Student: Which surface of the target, a transketolase C-terminal domain-containing protein, does this minibinder cover?

The target sequence: MLDLSKADVVKEGEHVTAVAWGTQVHRVLRAAELVAAEGVSVEVIDLQTIAPWDVDTVAASVRKTGRLLVSHEAQQTMGFAAEVAAAIQEKCFFSLEAPIKRVTGYDTPFPLAYEPFYLPNEWKLADAMRELKAH

The starting binder: GNLNDAEYEAYKLRLRSMFYAYSRAGRIDEYEAYLKEEAKSSDSRIREVAEGMLGNVYRYKARAAQ

Folding the sequences together gives this model.
């Protein structure tokens, strides 16, 4: 029986844990492919359900990798991303080897019609993955 | 004596901040030496945190060595 309240490890990795949900999952996967060519191995987790969310799956991955990236699309999910970060900072206190990074589109008053600045993209995510690995 | 709860939380956060600062600076061996001295404390909460952070330092160094 498929349990949609559980997160899904859609790509196994050893250097960085990247967590996403909804449409961000495919962008995170593409970023992970970009950095894989550079020797950066990213574990990608699709949360699937965010209320409640699967803390234990994420914590287990972070205990392995020591590094967490949280990807979200818009400012309206900023509170949930902060909740993920706070929970993992507590549960994985002795496992984190770098500060948690949160990556989003622009949090800015710029017009929404200026689409390239409001869309999370693979390059921004890939840069975060590189920075976490390099810490 | 033992740290009270507020002191314990502050100590944990300070040691984590030190870990990030020393690891970013390439000076993790100095932080390790500091933790080894902290782990000798008569305060059980200080020992707990220092030993936990030593574990993190050892995993960090193992990854860096590959």
């Amino acid at each position: 029986m498929l349990d949609l309240s559980k997160a899904d490890v859609v790509k196994e990795g050893e250097h960085v844990t990247a967590v996403a949900w909804g449409t961000q999952v495919h962008r995170v996967l593409r970023a992970a492919e970009l950095v894989a060519a550079e020797g950066v191995s990213v574990e990608v987790i699709d949360l699937q359900t965010i209320a409640p969310w699967d803390v234990d799956t994420v914590a287990a991955s972070v205990r392995k990798t020591g590094r967490l990236l949280v990807s979200h699309e818009a400012q309206q999910t900023m509170g949930f991303a902060a909740e993920v970060a706070a929970a993992i900072q507590e549960k994985c206190f002795f496992s984190l080897e770098a500060p948690i990074k949160r990556v989003t589109g622009y949090d800015t008053p710029f017009p929404l019609a200026y689409e390239p600045f409001y869309l999370p993209n693979e390059w921004k995510l890939a840069d975060a993955m590189r920075e976490l690995k390099a810490h | 004596g033992n740290l009270n709860d507020a002191e314990y939380e502050a100590y944990k956060l300070r040691l984590r901040s030190m870990f990030y600062a020393y690891s970013r600076a390439g000076r993790i061996d100095e932080y390790e030496a500091y933790l080894k001295e902290e782990a000798k404390s008569s305060d059980s909460r200080i020992r707990e945190v220092a030993e936990g952070m030593l574990g993190n330092v050892y995993r960090y160094k193992a990854r860096a060595a590959q």

Tutor: The binder's first and third helices lie across the target's stretch from Q89 to P99, and also reach K64, T65 and the terminal H135. Nothing here is measured: the structures are computed, and each substitution's effect is inferred from them.

Student: The first step is F19Y. The binder's F19, in helix 1, rests against the target's E97.

Tutor: It is predicted to be very damaging, leaving no reliable binding pose. The added hydroxyl may lack room or a partner.

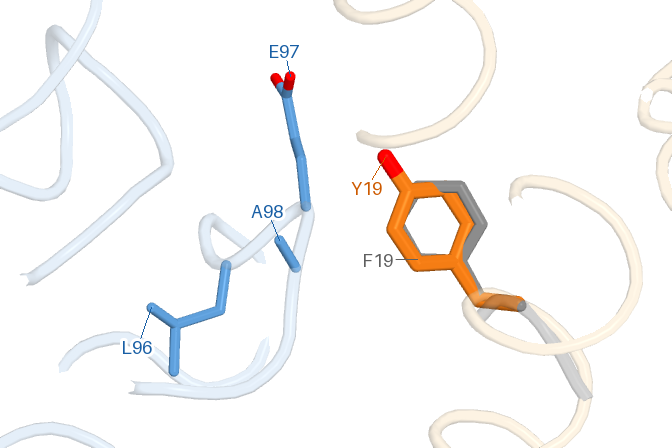
F19Y overlaid on the earlier pose near target L96, E97 and A98, with the old side chain gray, the new orange and the target blue. Only one of the repeated predictions is pictured each time, with dashes for its possible hydrogen bonds; only those that persist from model to model count as bonds in the text.

Student: What about R59F? In helix 3, R59 hydrogen-bonds to the backbone of target F94.

Tutor: A large predicted loss, with the binder's placement uncertain. Phenylalanine cannot donate that bond, which may be why.

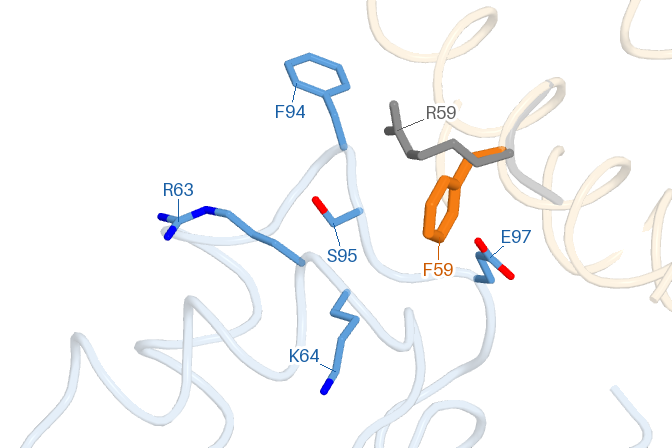
R59F overlaid on the earlier pose near target F94, S95 and E97.

Student: V49, also in helix 3, just grazes target F94. How does V49I fare?

Tutor: Predicted affinity is much lower, and no dependable pose emerges. So light a contact hardly explains it.

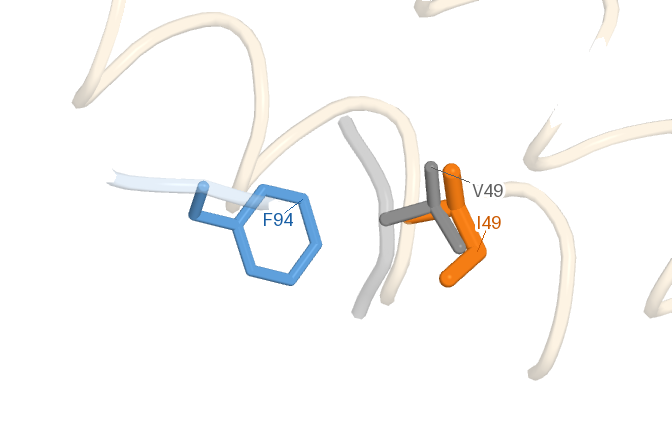
V49I beside target F94.

Student: And R16Y? This helix 1 arginine lies against target F93 and hydrogen-bonds to the Q89 backbone.

Tutor: The predicted effect is strongly negative, with no settled complex. A rigid ring probably cannot reach Q89 as a flexible chain does.

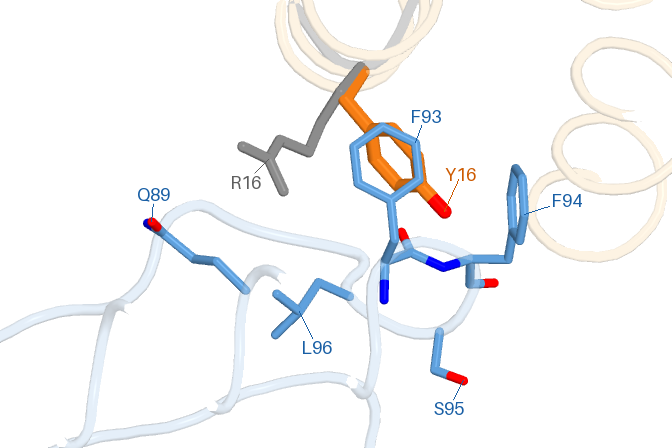
R16Y overlaid on the earlier pose near target Q89 and F93.

Student: Next is R63Y, in helix 3. The binder's R63 forms a salt bridge with target E97, touches T65 and hydrogen-bonds to the K64 backbone.

Tutor: That is predicted to be very harmful. The pose becomes uncertain, plausibly because tyrosine has no charge to pair with E97.

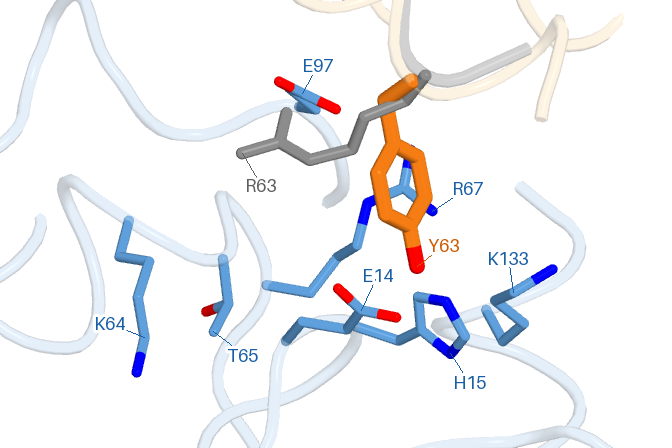
R63Y overlaid on the earlier pose near target K64, T65 and E97.

Student: Back at V49, on the edge of target F94, what does V49F do?

Tutor: It brings a large predicted loss and no trustworthy pose. Both replacements are bigger than valine, so space may be tight.

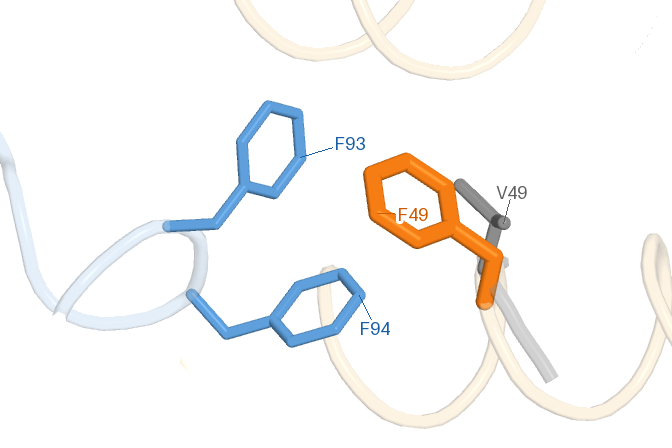
V49F overlaid on the earlier pose near target F93 and F94.

Student: And F19I, replacing the ring that lies on target E97?

Tutor: Predicted affinity is far lower, and the binder has no clear placement. Taken with tyrosine, this suggests the site suits a flat ring without a hydroxyl.

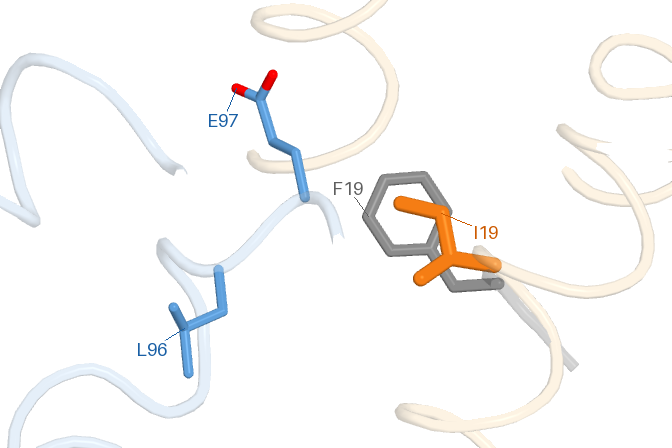
F19I overlaid on the earlier pose near target L96 and E97.

Student: E48, in helix 3, has no lasting contact with the target. What happens with E48A?

Tutor: It is predicted to be very damaging, and no reliable complex forms. The contacts offer no explanation.

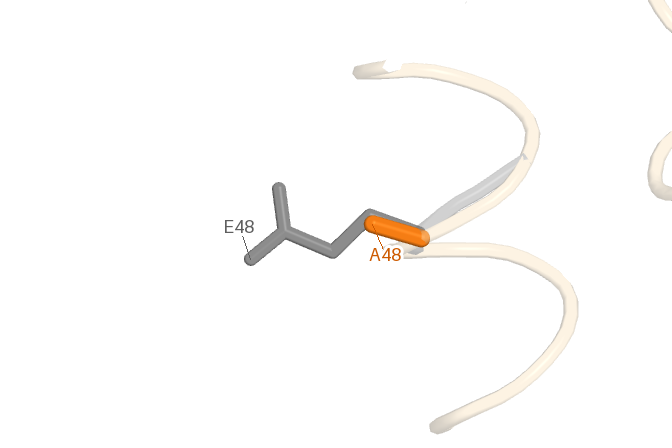
E48A overlaid on the earlier pose, with no target residue close enough to draw.

Student: How about M53Y? In helix 3, M53 nestles against target F94.

Tutor: The predicted effect is sharply negative, leaving the pose unresolved. Methionine may bend around F94 where a stiff ring cannot.

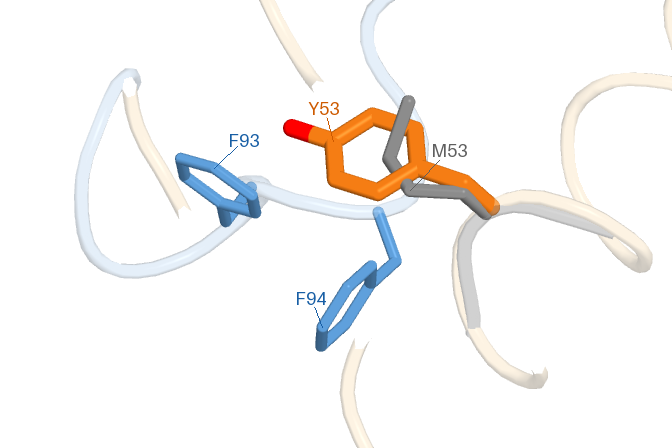
M53Y overlaid on the earlier pose near target F93 and F94.

Student: Now N56L, in the same helix. N56 touches target F94 and S95, and hydrogen-bonds to the backbone of F94 and L96.

Tutor: A predicted gain, so this becomes the running best. L56 gives up those bonds but sits against F94, S95 and E97, while the binder's R16 gains a hydrogen bond to Q89 beyond its earlier backbone contact. Nonpolar packing seems worth more here than asparagine's bonds.

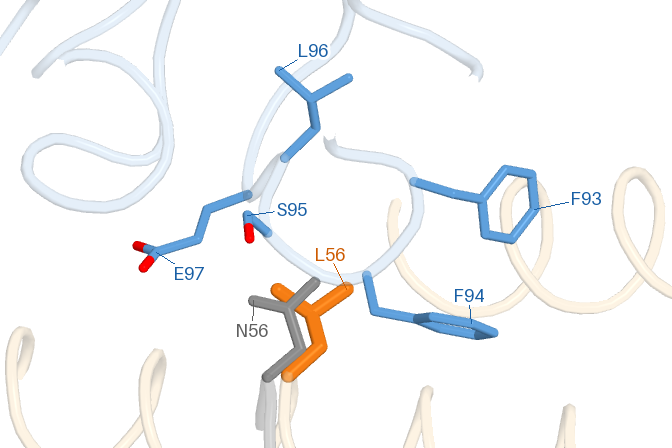
N56L among target F94, S95, L96 and E97.

Student: What if that leucine, lying on target F94, S95 and E97, changes again through L56I?

Tutor: Predicted affinity is much lower. I56 keeps F94 and E97 but misses S95; the binder also loses R16's new bond to Q89 and Y60's packing on E97. Branching next to the backbone probably spoils the fit, so leucine stays.

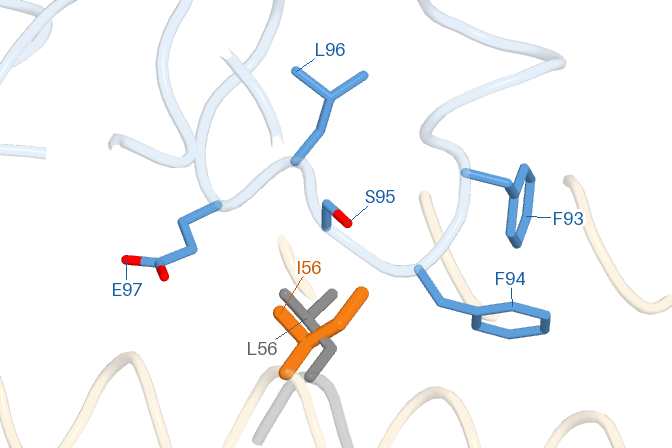
L56I among target F94, S95 and E97.

Student: Then R16Q, where the arginine bonds to target Q89 and leans on F93?

Tutor: It is predicted to be advantageous and joins N56L in the running best. Q16 keeps both contacts, and the binder's R63 gains a hydrogen bond to the target's E14 backbone. A flexible polar chain apparently suffices, without a charge.

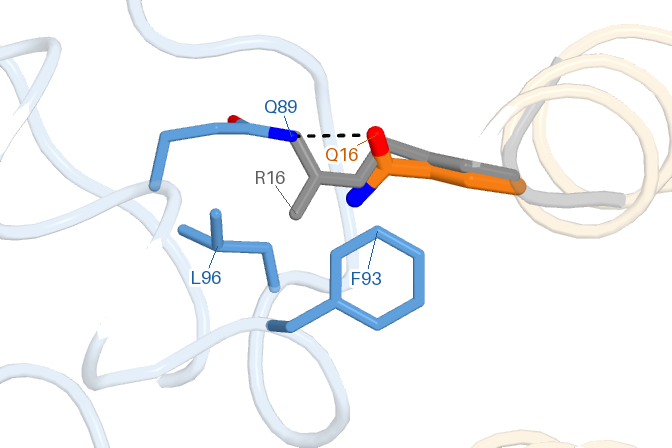
R16Q beside target Q89 and F93.

Student: I46, in helix 3, makes no persistent target contact. What of I46V?

Tutor: It is predicted to be harmless but no better, and is not kept. V46 also stays clear of the target. The R63 bond to target E14 disappears, so that bond seems to matter little.

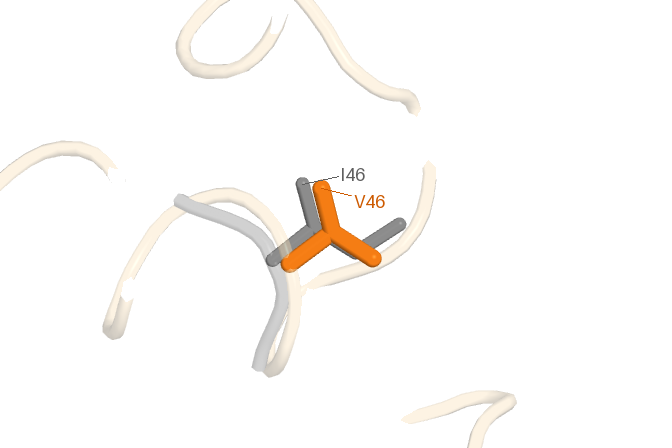
I46V, with no target residue close enough to draw.

Student: The next step is L13W/F19V/R24Q/R59A. In helix 1, L13 brushes target F93, F19 rests on E97 and R24 skims H135; R59 bonds to the F94 backbone.

Tutor: Together they are predicted to be very harmful, with no credible pose. No single substitution can be blamed, though earlier changes at 19 and 59 make those positions suspects.

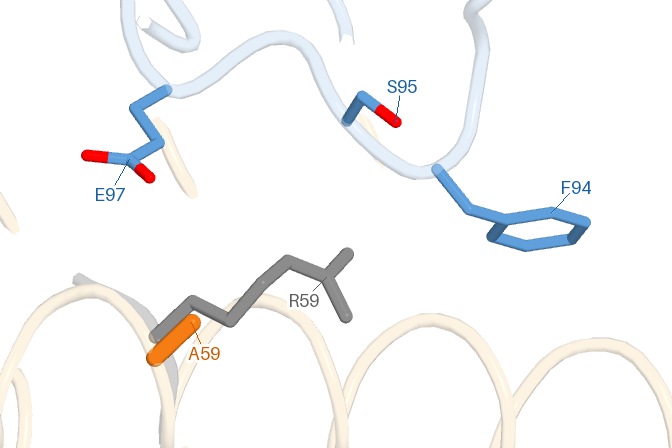
R59A overlaid on the earlier pose near target F94, S95 and E97.

Student: And R59M alone, replacing the arginine bonded to target F94's backbone?

Tutor: A large predicted loss. M59 merely grazes E97, and the binder's R63 loses T65 and E14, although R24 settles onto H135. Like phenylalanine and alanine, methionine has no side-chain donor, so the bond to F94 looks important.

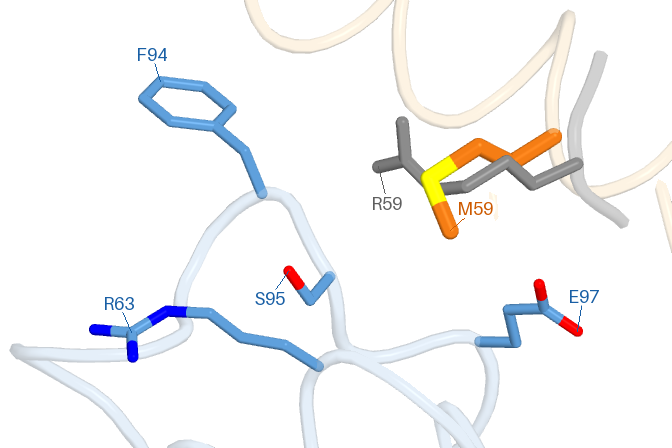
R59M near target F94, S95 and E97.

Student: What about A21S, in helix 1, where alanine has no regular contact with the target?

Tutor: It is predicted to be tolerated, with essentially no change, and the running best stands. S21 makes no steady contact either, likely explaining the indifference, and R63 lets go of target E14.

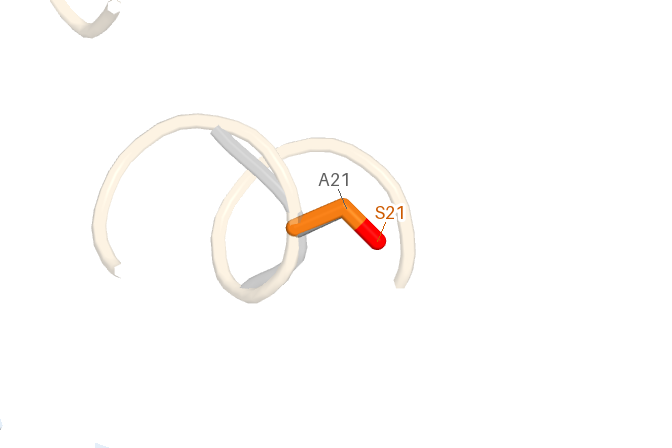
A21S, with no target residue close enough to draw.

Student: Now R63E. The binder's arginine pairs with target E97, touches T65, bonds to the E14 and K64 backbones, and sits near the like-charged R67.

Tutor: The predicted effect is strongly negative. E63 forms a salt bridge with R67 but faces E97's negative charge and loses the backbone bonds; R24 again lies on H135. As with tyrosine, giving up the E97 pairing is a likely cause.

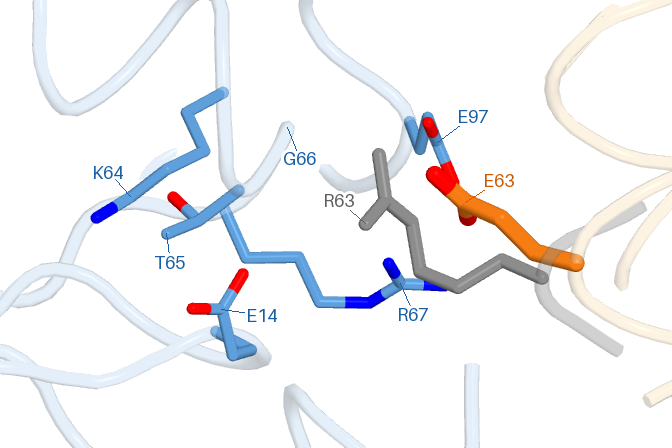
R63E among target K64, T65, R67 and E97.

Student: And S17Q/Y20F/A21S/I46V? In helix 1, Y20 covers target E97, A98 and P99 and hydrogen-bonds to the A98 backbone. The other three have no stable target contacts.

Tutor: The set is predicted to be helpful and becomes the running best. F20 covers the same residues without the A98 bond, and its backbone bonds to H135. R24 lies against H135, R63 releases E14, and Q17, S21 and V46 stay off the target. A21S and I46V were neutral alone, which points toward Y20F or S17Q, but neither is isolated.

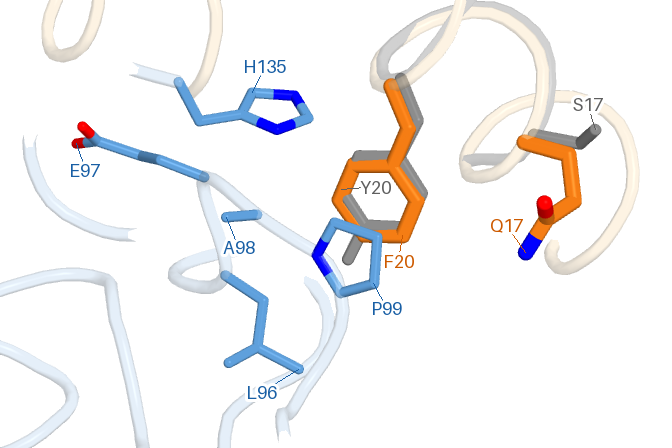
Y20F and S17Q near target E97, A98, P99 and H135.

Student: Which design is best overall?

Tutor: That last one, R16Q/S17Q/Y20F/A21S/I46V/N56L. Its predicted affinity is far higher than the start's, and its modelled interface is confident.

Its sequence: GNLNDAEYEAYKLRLQQMFFSYSRAGRIDEYEAYLKEEAKSSDSRVREVAEGMLGLVYRYKARAAQ

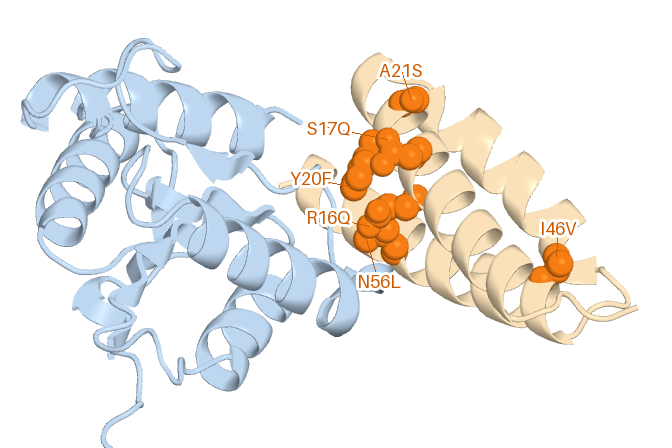
The final complex, with the target pale blue, the binder pale orange and the side chains that differ from the start as orange spheres.

Student: So what does this target want from a binder?

Tutor: The predictions favor nonpolar cover for its F94 to P99 stretch, from the binder's F19, M53 and L56, with a ring at 20. Around that they favor well-placed polar groups: glutamine at 16 for Q89, arginine at 59 for the F94 backbone, and arginine at 63 for E97 and the K64 backbone. Binder K12 on F93, and S23, R24 and Y60 around H135, complete the interface, though none is varied alone.

They disfavor tyrosine at 16, 19, 53 or 63, isoleucine at 19 or 56, nonpolar replacements at 59, and a negative charge at 63. They also favor keeping 49 small and retaining E48, for reasons the contacts leave unclear.